Biochemist: A loop proline, followed directly by two acidic residues, marks this site on Defective in cullin neddylation protein from Neoptera. The binder is a nanobody, numbered sequentially rather than by an antibody scheme.

Target: MMARKRRSTTEINTAENASVPKRRYTSAQRTHLEEMMVFNHKKCLSWYHKYTNDVGELGPEGMEKFCMDIGVDPEDLVMLVLAWKMSAKSMGYFSSAEWLKGLTELQCDSVKKLQSKLESLRLYFNDPLAFKSIYRYAYDFARDKDQRSMDIETAKLMLNLLLGKQWKLYTLFAKFIDQSKYRVINKDQWCNILEFSRSIATDLANYDIDGAWPVMLDEFVDWIKNSNS

Starting nanobody: AVQLQASGGGFVQPGGSLRLSCAASGFTSSIFYMNWFRQAPGKEREFVSEIRVSDGNTYYADSVKGRFTISRDNSKNTVYLQMNSLRAEDTATYYCAKTVRIPLVGVERQYWGQGTQVTVSS

Predicted structure:
């Protein structure tokens, strides 16, 4: 099982010139700028292979090395944004196609270029629509692929990462789950937890028991009311 | 701080049985796996068995399948290893461990307890 770990033939210079201008003989100044800004798929793929294991996959050990190289804590949520941009299917793994898809979109073919984008990537969590998309993506990304639902322990870890700081009721919700009989979370429950966290007041004054909330959240609301007596 | 304590080791004749236990304390519900490993003198530490906390599924090294059984008591966070049909090659220090998967990256980190000696000899 030969890994693609060896360096490619891209060991050469960072020369400024472009071989052919896109619109014939544009100015040399534009050619220099284009080289500095132009994504190079060979360079990007060579970079991927620095992190692959003996079977040619970028897995958890390569992912750790990648995080270290770009200066990111392995638990930093920016890694979820990167996975989302790659449409990566499984936590801890990037295929070469996923890597190229995400990094082509970001126009990053090197550690330095990606490092310069990290803060802008983190800002996706401030956009409610992007956050919702990333949150929904995280369900399938983090669950075991041989299971239709996310096991409760994985769900608790991911909810803590995604909602633990911003949702005031999160600590109570975690206690409710710990005392409950729930062994898994389905995707409908997962998605509605986000909607609950965004739309329901801390005092629960606007919770509609006759609304379309999953039974789990009706139970959580009842649990809070009983705990406050 | 997580504390793991293995116990129940001892001397036993070939073909005999022992039951090891591992008590865990000082941890939250973030534990994904409880494990047994062993290390014979002069050898690398090797995997013996694993139990997933969430669903109770068990896994075994080929060398112990059918002879060893891992189980746990959820109410006490205690993991057991029932060792039957013991052989001389099972002689080792046995360690219990907690394995946690780090989100997003998928790396597993292991927390180890003190070991307990098992000696199989006539």
């Amino acid at each position: 099982m030969m890994a693609r770990k060896r360096r490619s033939t891209t060991e050469i210079n960072t020369a400024e010139n472009a071989s052919v201008p896109k619109r014939r003989y544009t100015s040399a100044q534009r050619t220099h700028l284009e080289e500095m800004m132009v994504f190079n798929h060979k360079k990007c793929l060579s970079w991927y292979h620095k992190y692959t294991n003996d079977v040619g996959e970028l897995g958890p050990e390569g992912m750790e090395k990648f995080c270290m190289d770009i200066g990111v804590d392995p638990e930093d949520l920016v890694m979820l944004v990167l996975a989302w941009k790659m449409s990566a299917k499984s936590m801890g793994y990037f295929s070469s196609a996923e890597w190229l898809k995400g990094l082509t979109e970001l126009q990053c073919d090197s550690v330095k270029k990606l490092q310069s984008k990290l803060e802008s990537l983190r800002l996706y969590f401030n956009d409610p629509l992007a956050f919702k998309s990333i949150y929904r993506y995280a369900y399938d990304f983090a669950r075991d692929k041989d299971q239709r639902s996310m096991d409760i322990e994985t769900a608790k870890l991911m909810l803590n990462l995604l909602l633990g700081k911003q949702w005031k009721l999160y600590t109570l919700f975690a206690k409710f789950i710990d005392q409950s009989k729930y062994r898994v979370i389905n995707k409908d429950q997962w998605c509605n937890i986000l909607e609950f966290s965004r739309s329901i007041a801390t005092d629960l004054a606007n919770y509609d028991i006759d609304g379309a909330w999953p039974v789990m959240l009706d139970e959580f609301v009842d649990w809070i009311k009983n705990s406050n007596s | 701080a997580v504390q793991l304590q293995a116990s129940g080791g001892g001397f036993v004749q070939p073909g005999g049985s022992l039951r090891l236990s591992c008590a865990a304390s000082g941890f939250t519900s973030s534990i994904f796996y409880m494990n047994w490993f062993r290390q014979a003198p002069g050898k690398e530490r090797e995997f013996v068995s694993e139990i997933r906390v969430s669903d109770g599924n068990t896994y075994y090294a080929d060398s112990v399948k059918g002879r060893f059984t891992i189980s746990r008591d959820n109410s006490k966070n205690t993991v057991y290893l029932q060792m039957n049909s013991l052989r001389a090659e099972d002689t080792a220090t046995y360690y219990c461990a907690k394995t946690v998967r780090i989100p997003l990256v998928g790396v597993e980190r292991q927390y180890w307890g003190q070991g307990t000696q098992v000696t199989v000899s006539s």

Structural biologist: All the structures and binding effects we discuss are computed, not measured.

Biochemist: What does the binder replacement Arg101 to His do, in CDR3?

Structural biologist: The starting design has no reliable pose, so Arg101 has no assignable partners. The variant ranks worse. Its placement is also uncertain, leaving no structural explanation.

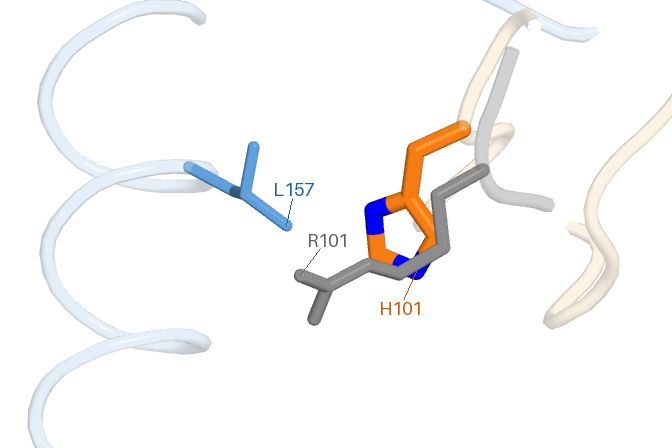
Arg101 to His near target Leu157, with the old binder overlaid on the new pose, the old side chain gray, the new one orange and the target blue. Each close-up shows one of several predicted models, with close polar atoms joined by dashes; the text follows the consensus of the predictions, so the two can differ.

Biochemist: And Arg109 to Tyr, in the same loop?

Structural biologist: Again there are no starting contacts to trust. This is predicted to be deleterious, and the pose stays unresolved.

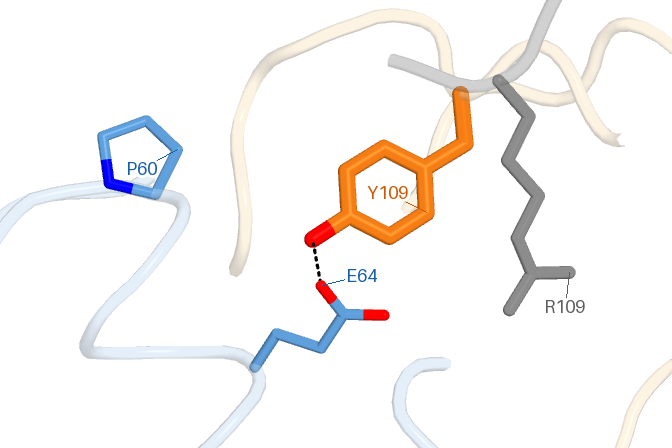
Arg109 to Tyr, with target Pro60 and Glu64.

Biochemist: What about Phe32 to Ile in CDR1, with Val105 to Ala and Gly106 to Thr in CDR3?

Structural biologist: Their original partners are unknown too. The design ranks worse than the start and remains poorly placed, so I cannot blame any one replacement.

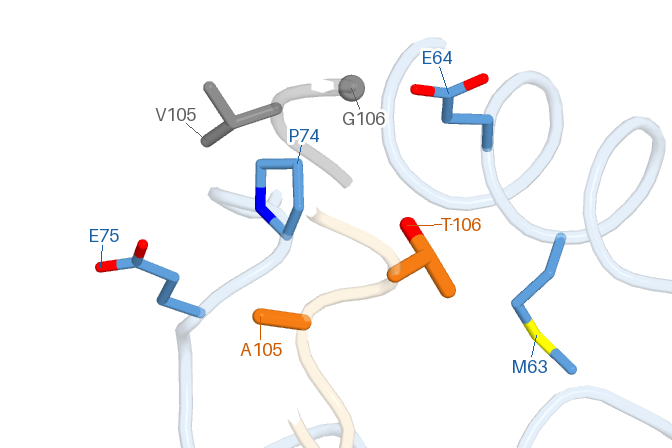
Val105 to Ala and Gly106 to Thr, overlaid on the new pose near target Met63, Glu64, Pro74 and Glu75.

Biochemist: How does Ser30 to Gly fare, in CDR1?

Structural biologist: Ser30 has no dependable contacts. The design ranks better and becomes the current lead. A pose emerges in which the Gly30 backbone hydrogen-bonds to target Glu153. Glycine's flexibility may let the loop reach that helix.

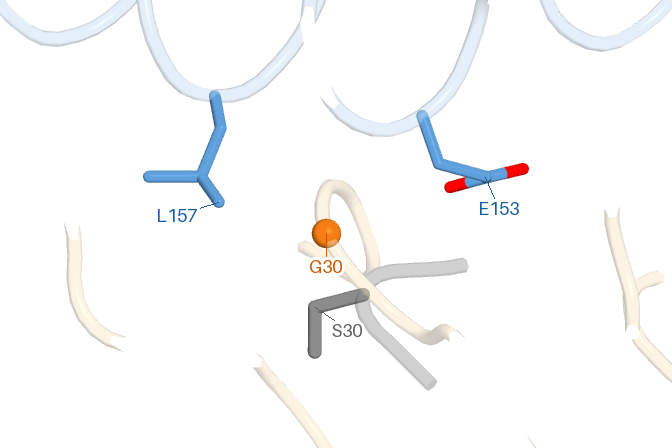
Ser30 to Gly, with target Glu153 and Leu157.

Biochemist: Keeping Gly30, what about Phe32 to Leu, plus Thr99 to Asp and Arg101 to Tyr in CDR3?

Structural biologist: Phe32 rests against target Glu153, and Thr99 has no consistent partner. Arg101 lies against target Met91 and forms a salt bridge with Asp144. The combination is predicted to bind much more weakly, and its pose becomes uncertain. Removing a positive charge and adding a negative one may suit this acidic surface poorly, though the effects are not separated.

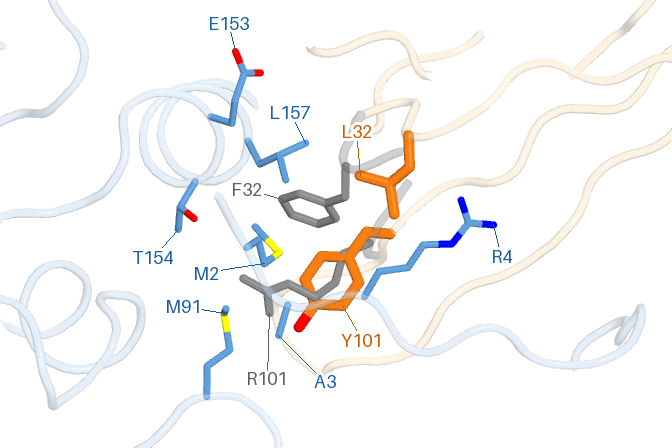
Arg101 to Tyr and Phe32 to Leu, with target residues including Met91, Glu153, Thr154 and Leu157.

Biochemist: And Phe32 to Val, Val107 to Ala and Arg109 to Tyr?

Structural biologist: Phe32 meets target Glu153, while in CDR3, Val107 touches target Pro60 and Glu64, and Arg109 pairs with that glutamate. This design ranks far worse and has no trustworthy pose. Smaller side chains and the missing charge could both contribute.

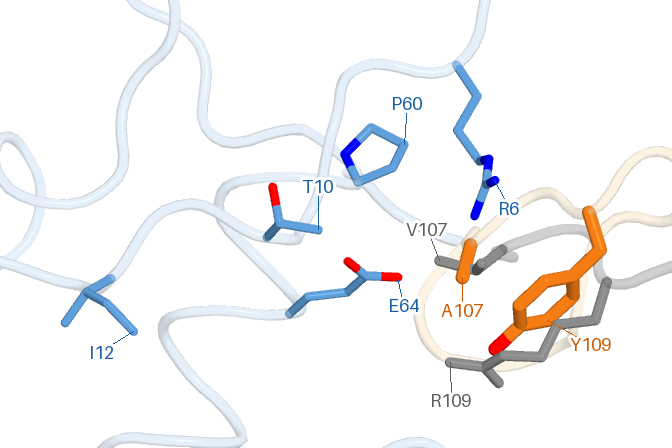
Val107 to Ala and Arg109 to Tyr, with target residues including Pro60 and Glu64.

Biochemist: What about Val107 to Lys alone?

Structural biologist: That removes the valine lying against target Pro60 and Glu64, and is predicted to be deleterious. The binder is no longer reliably placed. Despite the nearby acid, a long charged chain may fit this helix less well than a compact nonpolar one.

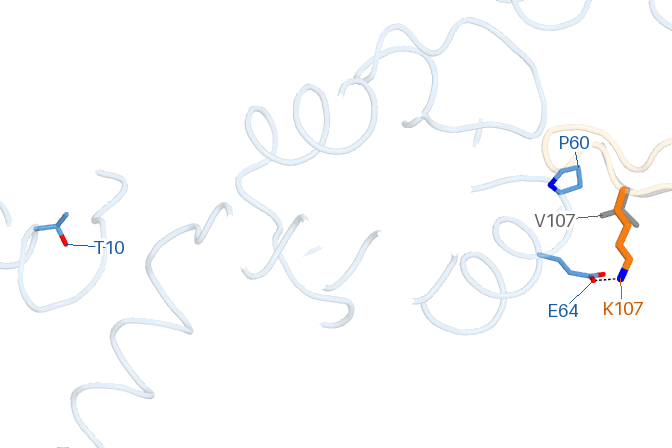
Val107 to Lys, with target Thr10, Pro60 and Glu64.

Biochemist: In CDR2, what follows from Arg52 to Lys, Asp55 to Asn and Asn57 to Arg?

Structural biologist: None of the original residues engages the target steadily. The design is predicted to bind more tightly and becomes the current lead. Lys52 lies against target Asp144 and forms salt bridges with it and Asp151, both of which Asn55 grazes. Arg57 pairs with target Asp146 and leans on Gln147.

The pose also shifts. Binder Ser54 hydrogen-bonds to target Asp151 and touches Glu153, which binder Gly30 and Phe32 release. Binder Arg101 trades its salt bridge for a hydrogen bond to the target's Met91 backbone. A better charge match with the acidic loop probably helps, but the credit belongs to the group.

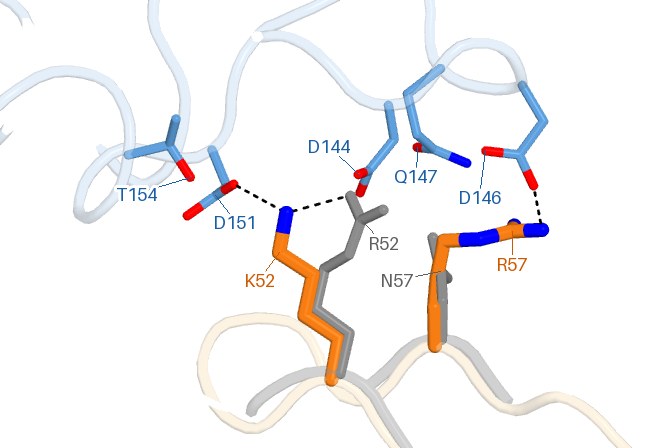
Arg52 to Lys and Asn57 to Arg, overlaid on the new pose near target Asp144, Asp146, Gln147 and Asp151.

Biochemist: From there, what does Lys52 to Ala do?

Structural biologist: Lys52 bridges target Asp144 and Asp151. Without it, the design ranks far worse. Alanine finds no lasting partner and the pose moves: CDR3 gains contacts with target Glu75 and Met79 but loses others with Met91 and Met158. The lysine's salt bridges seem to hold the binder in position.

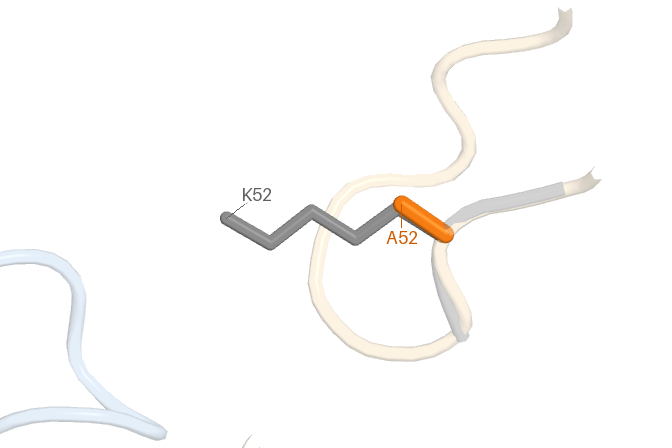
Lys52 to Ala, with the old binder overlaid on the new pose.

Biochemist: What about Val105 to Glu, Val107 to Leu and Arg109 to Lys?

Structural biologist: Val105 nestles against target Met63, Pro74 and Met79, and its backbone hydrogen-bonds to that of Gly92. Val107 touches target Met63, Glu64 and Pro74, and Arg109 pairs with Glu64. The set is predicted to be strongly deleterious, with no dependable pose. Placing a carboxylate among nonpolar groups is a plausible cost, but is not isolated here.

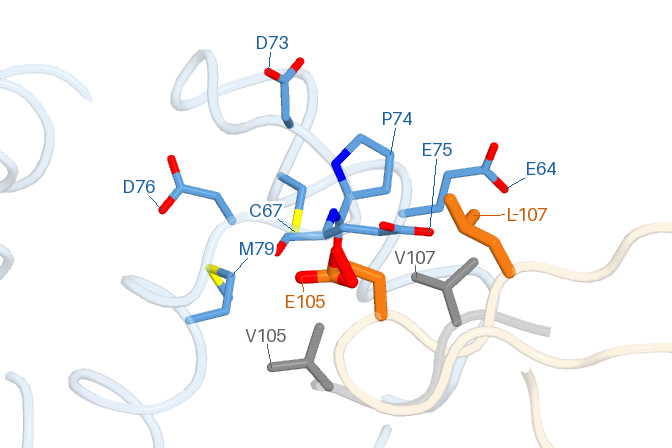
Val105 to Glu and Val107 to Leu, with target residues including Glu64, Pro74 and Met79.

Biochemist: And Leu104 to Phe, Val107 to Leu and Gln110 to Met, all in CDR3?

Structural biologist: Leu104 sits among target Leu77, Leu80, Met158 and Leu161, with a backbone hydrogen bond to Pro74. Val107 covers target Met63, Glu64 and Pro74, while Gln110 has no regular partner. This ranks far worse, and the pose is unresolved. Larger side chains at 104 and 107 might crowd the interface.

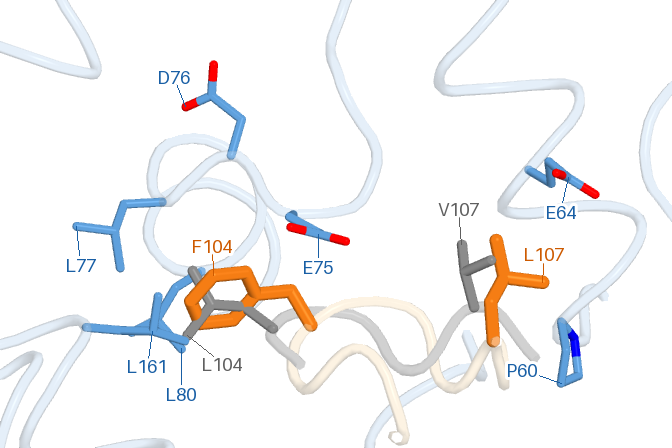
Leu104 to Phe and Val107 to Leu, with target residues including Glu64, Leu77, Leu80 and Leu161.

Biochemist: How about Val105 to Thr?

Structural biologist: This is the valine against target Met63, Pro74 and Met79. The design is predicted to bind much more tightly and becomes the current lead. Threonine keeps those contacts and the backbone bond to target Gly92, and adds a hydrogen bond to the Pro74 backbone. It probably benefits from combining valine's shape with a hydroxyl.

Nearby, binder Ile102 gains contact with target Pro74, and binder Leu104 meets Glu75 but loses its bond to Pro74. Binder Lys52 and Pro103 stop packing against target Asp144 and Met158, respectively, though the salt bridges remain.

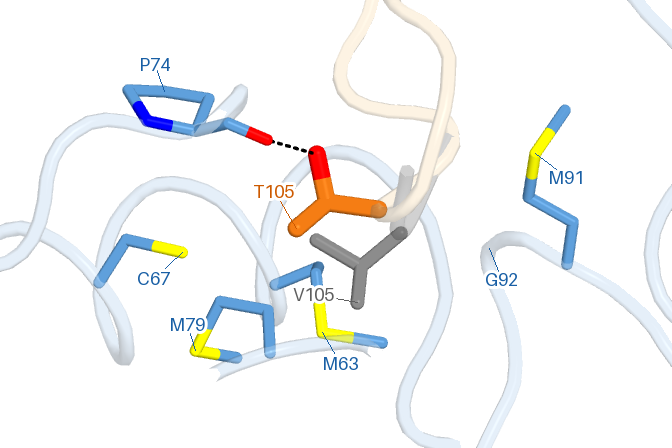
Val105 to Thr, with target residues including Met63, Pro74, Met79 and Gly92.

Biochemist: With Thr105 kept, what about Ser29 to His and Ile31 to Pro in CDR1, plus Tyr59 to Asn in CDR2?

Structural biologist: Ile31 rests on target Thr154, while Ser29 and Tyr59 only brush target Leu157 and Asp146, respectively. The design ranks far worse. His29 and Pro31 make only glancing contact, and Asn59 holds none. Binder Asn55 gains a hydrogen bond to target Gln147, but binder Ser54 and Arg57 lose their packing. Proline may distort CDR1, though any of the three could contribute.

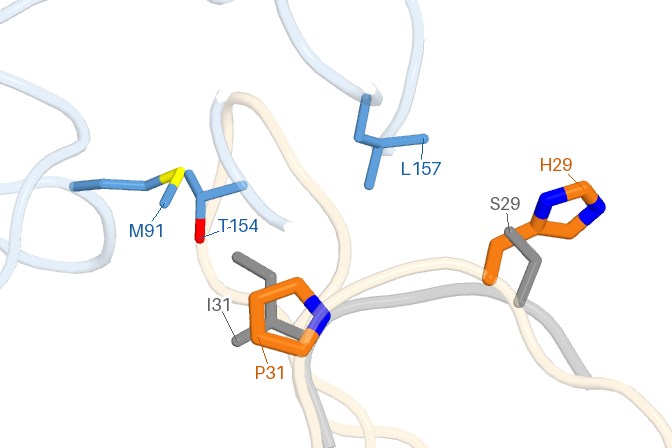
Ile31 to Pro and Ser29 to His, with target Met91, Thr154 and Leu157.

Biochemist: What does Leu104 to Arg do?

Structural biologist: Leu104 contacts target Glu75, Leu77, Leu80, Met158 and Leu161. The variant is predicted to bind more weakly. Arginine hydrogen-bonds to the Glu75 backbone but loses Leu80 and Met158, while binder Ile31 picks up target Met91. The gains apparently fail to repay the lost hydrophobic packing.

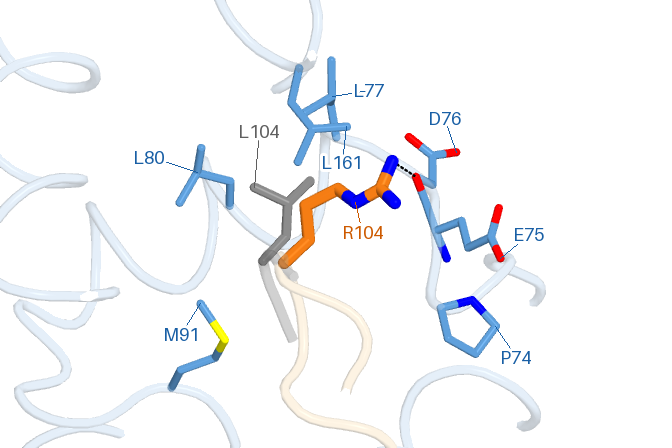
Leu104 to Arg, with target residues including Glu75, Leu77, Leu80 and Leu161.

Biochemist: And Gln110 to Tyr?

Structural biologist: Gln110 makes no persistent contact with the target. The replacement is predicted to be deleterious. Tyrosine makes none either, so the contacts do not explain it.

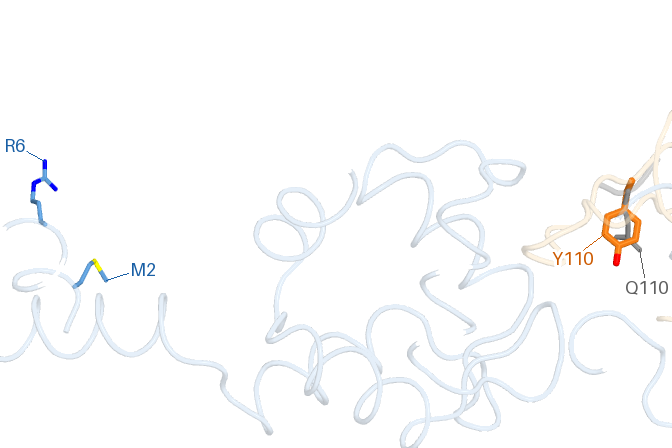
Gln110 to Tyr, with target Met2 and Arg6.

Biochemist: Which design ranks best overall?

Structural biologist: The one carrying Gly30, Lys52, Asn55, Arg57 and Thr105. It ranks far better than the start, and its interface is confidently predicted.

Its sequence: AVQLQASGGGFVQPGGSLRLSCAASGFTSGIFYMNWFRQAPGKEREFVSEIKVSNGRTYYADSVKGRFTISRDNSKNTVYLQMNSLRAEDTATYYCAKTVRIPLTGVERQYWGQGTQVTVSS

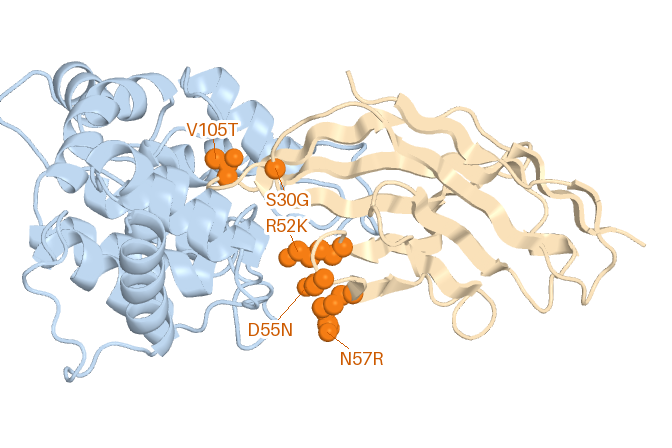
The whole complex, with the target pale blue, the binder pale orange and side chains that differ from the start as orange spheres.

Biochemist: So what does this target want from a binder?

Structural biologist: The predictions favor a closely fitted, largely nonpolar CDR3 flanked by positive charges. Binder position 104 suits leucine, against target Leu77, Leu80, Met158 and Leu161. Position 105 suits a small branched side chain with a hydroxyl for the target's Pro74 backbone, and 107 a compact valine.

Around them, the favored pairings are binder Lys52 with target Asp144 and Asp151, binder Arg57 with Asp146, and binder Arg109 with Glu64. Binder Arg101, Ser54 and Ile31 add contacts with target Met91, Asp151 and Thr154, respectively, and glycine is preferred to serine at 30.

The predictions argue against long charged side chains at 104 or 107, and against trimming Lys52. Less certainly, since these come only in combinations, they also disfavor an acid at 105, extra nonpolar bulk at 104 or 107, and proline at 31.